Interviewer: An asparagine sits in a loop of the target, a YlxR domain-containing protein from an unclassified Chloroflexota bacterium, with a nanobody's CDR3 gathered around it.

The target sequence is: MKHIPQRTCIACREVKPKRQLIRVVYSSATRIAEVDRSGRKPGRGAYLCSASSCWGKRLSKNRLEHVLRGRIGNENWADIVRSGAELTANVEERSLEVGDLE

The starting nanobody is: EVQLQASGGGFVQPGGSLRLSCAASGSLSSFFAVGWFRQAPGKEREFVSAINLLYDDASYYADSVKGRFTISRDNSKNTVYLQMNSLRAEDTATYYCAPAGFNFKASSVKYWGQGTQVTVSS

A model of the two together, with the target as the first chain:
């Protein structure tokens, strides 16, 4: 039996396999959140799509803090948004203008 | 901004092999995933293979290339490779590499770089 863990993107709220999402991990010890480049760092995680639209206006600092159950500083927030923008540059989840599906 | 450039195309006989390179202008860690796509004359651009660079052990293949193509990366050279073995005439296409999202669809790519031509012919 193959089971692929699923998570909900905190920005668009779609459910997707965990490996298709970018994890942001929070350490209560340091009060720092970061993109988890291994997927295995200890701490509470939030998940977002690998598409630029979920790292833009759909993502709010308050929503991320709520999911992580911790406050993050403004510079830490800016670093997270920058990392997500880099990882999703040139990728768009919704392809309405090109009409392609699947 | 980190960019991707495909290279390594050429002419090859059926059954032959070729390795394509997708060189990044910076660190591969800037990408969630990198994918190879191809476009044959008169056809839509289609997915070939992808590698998840964030979690580094997940590789994906279109059914038509499984068992024949292998995707890999070399972080020290900031390059993703596509090893193409047992090539067939239907593999003839322009091959492109691009950042890929979770669904590996060509329609999710905002901007395309130049491709590299692969021609399989006797």
């Amino acid at each position: 039996m193959k089971h692929i863990p699923q998570r909900t993107c905190i920005a668009c709220r779609e459910v997707k396999p965990k490996r298709q999402l970018i994890r942001v991990v929070y350490s209560s010890a340091t009060r720092i959140a970061e993109v988890d480049r291994s997927g295995r760092k200890p701490g509470r995680g939030a998940y977002l799509c690998s598409a630029s639209s979920c790292w833009g206006k759909r993502l709010s600092k308050n929503r991320l803090e709520h999911v992580l159950r911790g406050r993050i500083g403004n510079e830490n927030w800016a670093d997270i948004v920058r990392s997500g923008a880099e990882l999703t540059a040139n990728v768009e989840e919704r392809s309405l203008e090109v009409g392609d599906l699947e | 901004e980190v960019q991707l450039q495909a290279s390594g195309g050429g002419f090859v006989q059926p059954g032959g092999s070729l390795r394509l390179s997708c060189a990044a202008s910076g660190s591969l860690s800037s990408f969630f995933a990198v994918g190879w796509f191809r476009q044959a004359p008169g056809k839509e651009r289609e997915f070939v293979s992808a590698i998840n660079l964030l979690y580094d052990d997940a590789s994906y293949y279109a059914d038509s290339v499984k068992g024949r193509f292998t995707i890999s990366r070399d972080n020290s050279k900031n390059t993703v490779y596509l090893q193409m073995n047992s090539l067939r005439a239907e593999d003839t296409a322009t091959y492109y590499c691009a950042p890929a999202g979770f669904n590996f669809k060509a329609s999710s790519v905002k901007y395309w770089g130049q491709g590299t031509q692969v021609t399989v012919s006797s």

How does it sit?

Designer: The binder's CDR3 runs along that asparagine, target N90, and nearby E92. CDR1 and CDR2 cover the target's R19 to R23 stretch and its R37 loop. Numbering is sequential along each chain, without an antibody scheme. All structures here are models, so every effect on binding is a prediction.

Interviewer: Does L54I, in CDR2, weaken or strengthen the grip?

Designer: The prediction is that it weakens it. Binder L54 rests against target I22 and R37, while the isoleucine variant has no reliable pose. Both side chains are hydrophobic, but isoleucine branches nearer the backbone, which may fit poorly here. The start remains the incumbent, the best design so far.

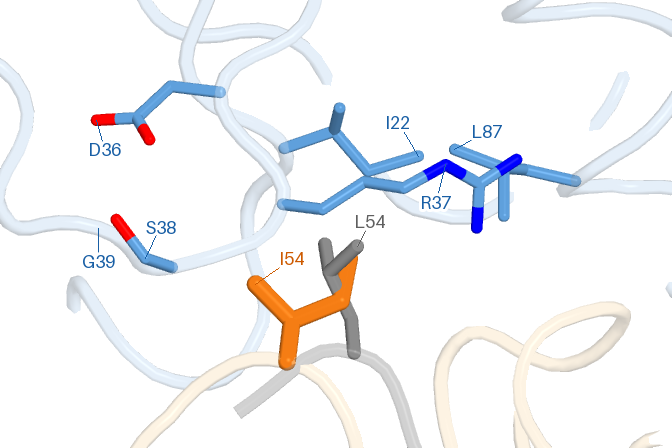
L54I near target I22 and R37, with the old side chain gray, the new one orange and target residues blue. In every panel, a dashed line is a polar contact in that particular model; the text goes by what most predictions agree on, which may be fewer bonds.

Interviewer: Should I expect S107R, in CDR3, to boost binding?

Designer: No, the prediction shows essentially no change. The serine has no lasting target contact, and the arginine forms a salt bridge with target D100. An exposed ion pair may barely repay the cost of shedding water. The serine stays.

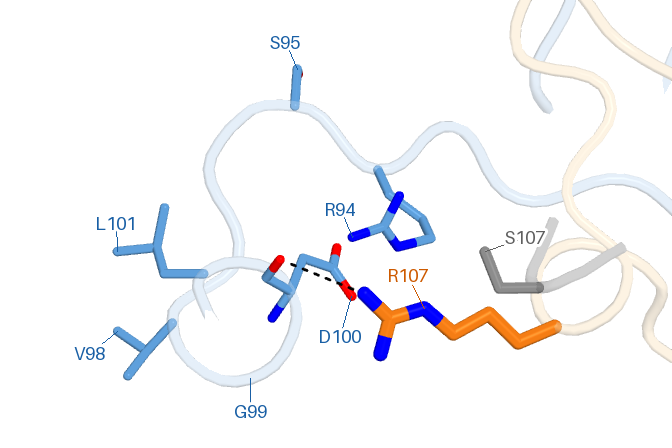
S107R with target R94, D100 and L101.

Interviewer: Would K105Y, also in CDR3, bind better or worse than the incumbent?

Designer: Worse, in the model. The lysine makes no persistent contact, yet with tyrosine the binder finds no convincing placement. The contacts don't explain this, and the lysine is kept.

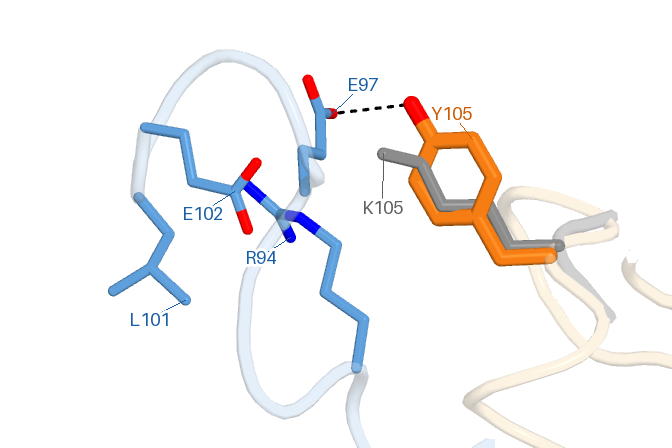
K105Y with target R94, E97, L101 and E102.

Interviewer: What is the impact of V109I, further along CDR3?

Designer: Predicted binding strength increases, making this the incumbent. Either side chain only grazes target N90. Binder P99 gains a backbone hydrogen bond to N90, while binder K110 loses one to N90 and binder S108 loses one to the target's E92 backbone. The extra bulk may reseat the loop, but the contacts give no clear reason for the gain.

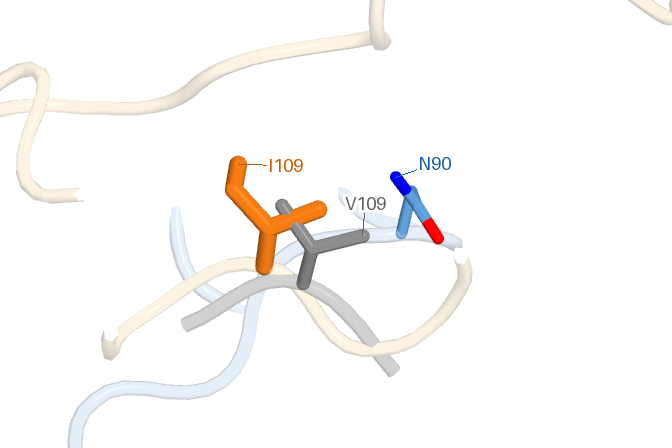
V109I beside target N90.

Interviewer: Are F102L, K110D and Y111R together expected to increase affinity?

Designer: No, a large decrease is expected, and the design is dropped. In the incumbent's CDR3, F102 lies against target Q20 and Y111 against target N90, while K110 hydrogen-bonds to target S52 and pairs with target E92. The variant has no dependable pose. It removes both rings and reverses a charge, so no single substitution can be blamed.

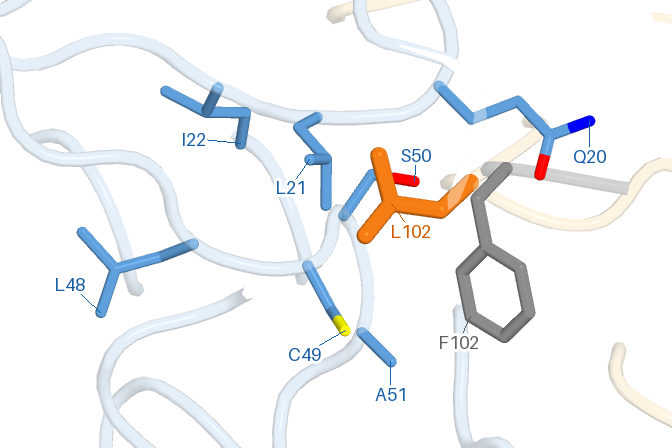
F102L near target Q20 and S50, with the variant laid onto the earlier design's pose.

Interviewer: Does S108Y, in CDR3, loosen or tighten the grip?

Designer: Neither, the modelled grip is essentially unchanged. The backbone hydrogen bond with target E92 survives, and the ring adds packing against target E92, E93 and R94. Covering such charged, water-loving residues may earn little. The incumbent stands.

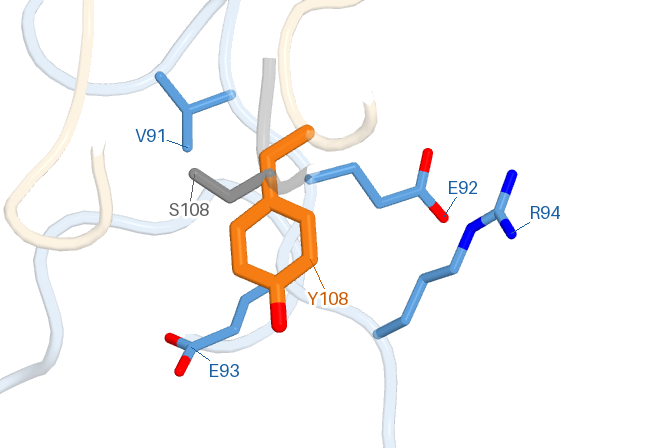
S108Y alongside target E92, E93 and R94.

Interviewer: Should I expect a boost from K110L?

Designer: No, expect a decline. Leucine keeps the backbone bond with target N90 and the packing along N90, V91 and E92. It cannot make lysine's hydrogen bond to target S52 or salt bridge to E92, and binder P99 loses its bond to N90. Lysine's charged tip seems to help, and it stays.

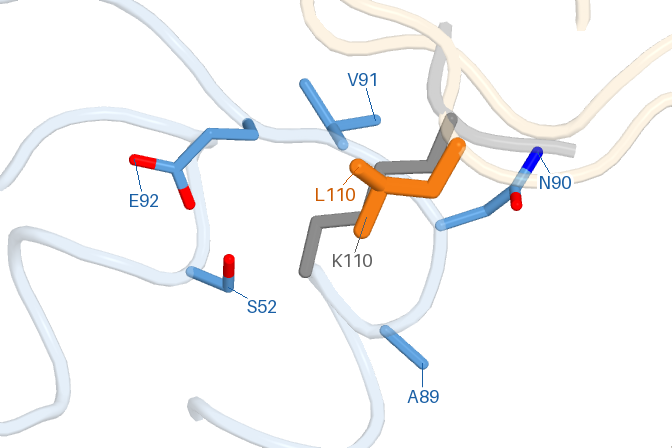
K110L with target S52, N90, V91 and E92.

Interviewer: Would P99D, at the start of CDR3, bind better or worse?

Designer: Far worse, by prediction, so proline stays. It nestles against target N90 and hydrogen-bonds to it through the backbone, whereas the aspartate variant has no settled pose. Losing the rigid ring and putting a charge in a close contact could both hurt.

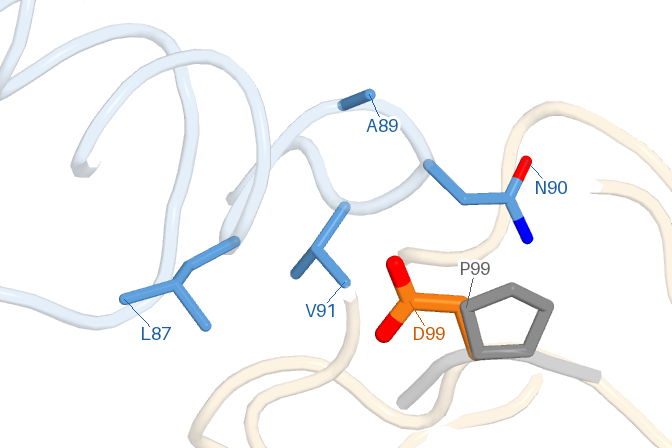
P99D near target L87, N90 and V91, with the variant laid onto the earlier design's pose.

Interviewer: What do S29D in CDR1, plus N103P and S108Y in CDR3, do to binding?

Designer: Computed binding strength increases, and all three enter the incumbent. Binder D29 keeps the serine's backbone bond to target R37. P103 gives up the asparagine's faint touch on target Q20. Y108 keeps its backbone bond with target E92 and lies along V91 to E93. Binder K110 meanwhile loses its S52 bond and E92 salt bridge. Proline might stiffen the loop, but S108Y alone is neutral and the others aren't isolated, so the credit is the combination's.

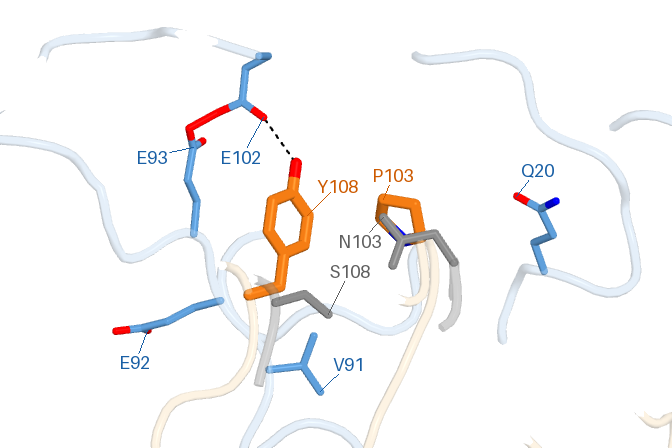
S108Y and N103P with target Q20, V91, E92 and E93.

Interviewer: Is Y55Q, in CDR2, expected to increase affinity?

Designer: No, no change is expected. The tyrosine hydrogen-bonds to the target backbone at L21 and R23 and leans on R37, S38 and G39. Glutamine only brushes that loop and target R19. The contacts don't explain why so much can go at no apparent cost. Tyrosine is retained.

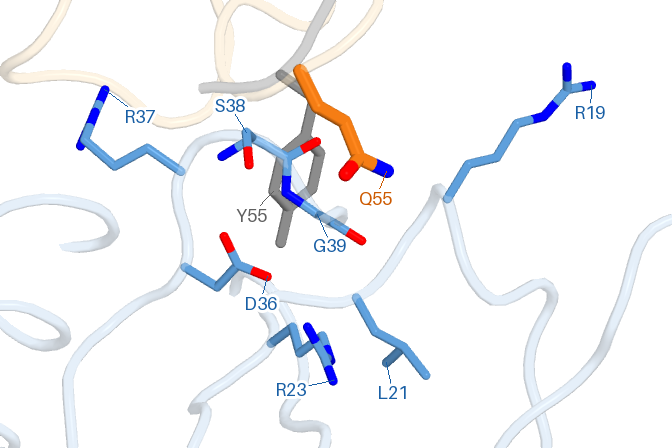
Y55Q with target L21, R23 and R37 to G39.

Interviewer: Does K110D on its own weaken or strengthen the grip?

Designer: It greatly weakens the predicted grip and is discarded. In this incumbent, the lysine hydrogen-bonds to the target's A89 backbone and lies against N90 and E92. Aspartate keeps only the backbone bond with N90 and brings negative charge close to E92. Binder P99 loses its N90 bond, and a new backbone bond between binder F32 and target L87 doesn't compensate. Repulsion would explain why aspartate costs more than neutral leucine.

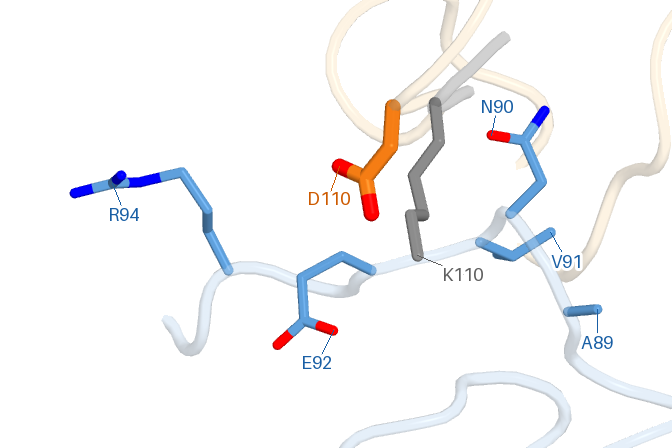
K110D with target A89, N90 and E92.

Interviewer: Should I expect F31W in CDR1, with P99G and G101L in CDR3, to boost binding?

Designer: No, expect a steep decline, leaving the incumbent in place. Binder F31 skims target L87, G101 skims target S50 and V91, and P99 holds target N90. The variant yields no trustworthy pose. Added bulk could crowd the interface and glycine could slacken the loop, but these effects can't be separated.

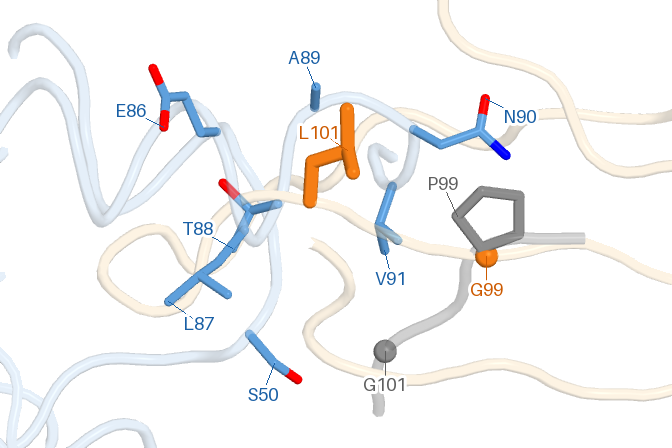
P99G and G101L near target S50, N90 and V91, with the variant laid onto the earlier design's pose.

Interviewer: Would L54F bind better or worse than the incumbent?

Designer: Better, in the model, and it takes over. Leucine contacts target I22, R37 and L87. Phenylalanine keeps those and reaches target V35 and D36, while binder Y55 gains packing on target R19. The flat ring probably fills this largely hydrophobic patch more completely. Given the isoleucine result, shape seems to matter as well as hydrophobicity.

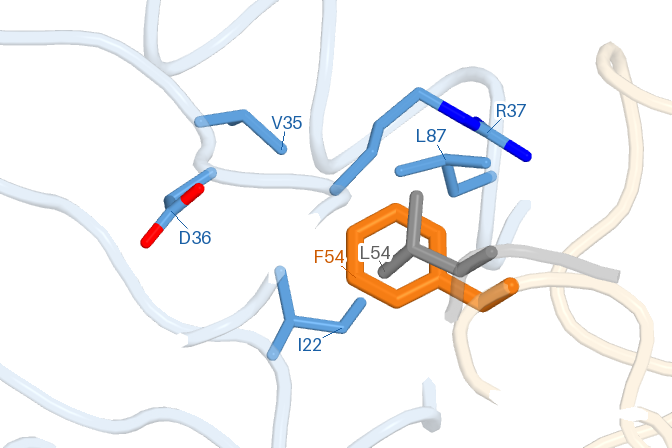
L54F among target I22, V35, D36, R37 and L87.

Interviewer: What is the impact of D29I?

Designer: Predicted binding strength is about the same, so aspartate stays. By now, binder D29 packs against target R37 and forms a salt bridge with it. Isoleucine loses both but keeps the backbone hydrogen bond, which serine also makes. The salt bridge therefore looks dispensable.

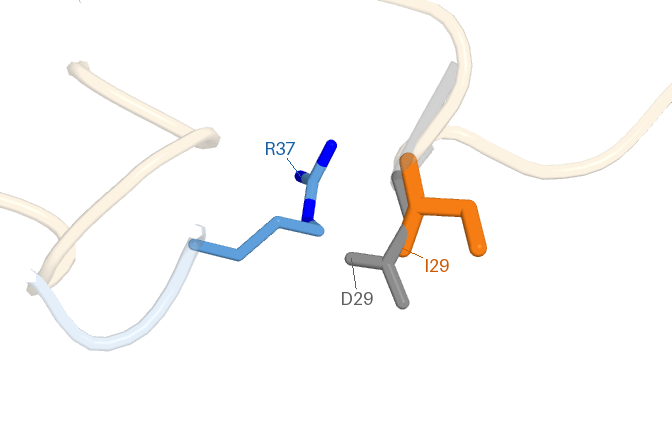
D29I beside target R37.

Interviewer: Is D57G, in CDR2, expected to increase affinity?

Designer: Yes, an increase is expected, and this becomes the incumbent. Neither residue has a stable target contact, but others shift. Binder Y55 gains packing and a hydrogen bond at target K18, giving up its bond to R23 and packing on R37. Binder F32 picks up target L21, and binder F54 leaves target D36. Glycine's flexibility may let CDR2 settle more comfortably.

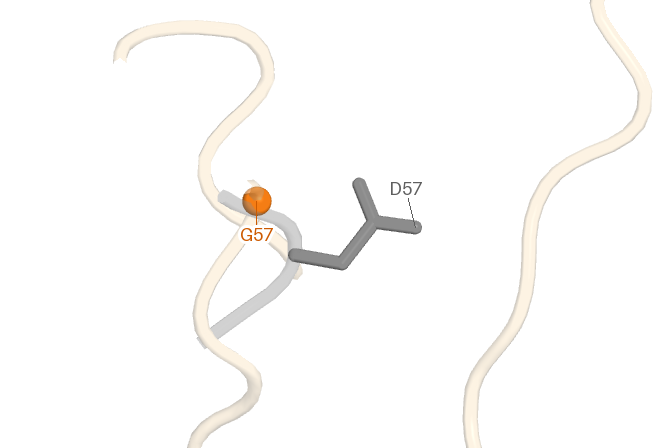
D57G, with no target residue close enough to be drawn.

Interviewer: Does A100V, in CDR3, weaken or strengthen the grip?

Designer: Neither, the computed grip hardly moves. Alanine and valine both just graze target V91, so the added bulk apparently finds nothing to fill. Alanine stays.

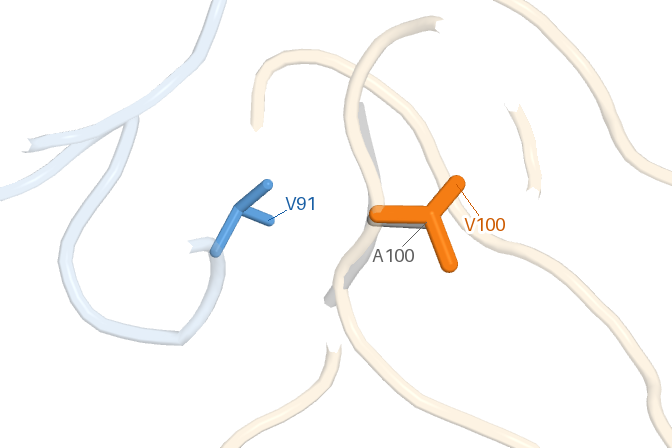
A100V beside target V91.

Interviewer: Which design is best overall?

Designer: The one carrying S29D, L54F, D57G, N103P, S108Y and V109I. It is predicted to bind far better than the start, with a confidently modelled interface.

Its sequence is: EVQLQASGGGFVQPGGSLRLSCAASGSLDSFFAVGWFRQAPGKEREFVSAINLFYDGASYYADSVKGRFTISRDNSKNTVYLQMNSLRAEDTATYYCAPAGFPFKASYIKYWGQGTQVTVSS

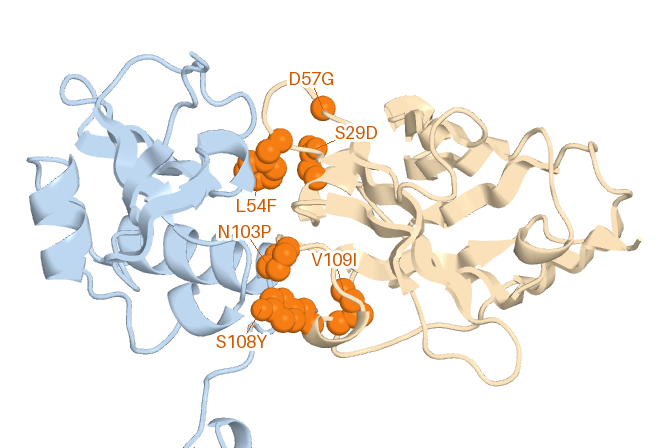
The whole final complex, target pale blue and binder pale orange, with side chains that differ from the start as orange spheres.

Interviewer: What does this target want from a binder?

Designer: The predictions favor an aromatic ring at binder position 54, against target I22, V35, R37 and L87. They also favor a CDR3 that follows the target's N90 to E92 loop through backbone hydrogen bonds, with proline at 99 and a long, positive side chain at 110. That lysine pairs with target E92 again in the best design. Binder F32 and F102 cover target Q20, and Y111 bonds to N90, though none is tested alone.

Isoleucine at binder 109 and glycine at 57 are favored, probably for shaping the loops, while positions 29, 55, 100, 107 and 108 tolerate the alternatives tried. The models argue against isoleucine at 54, tyrosine at 105, leucine at 110 and, above all, aspartate at 99 or 110. An extra salt bridge or more packing at the rim brings no predicted gain by itself.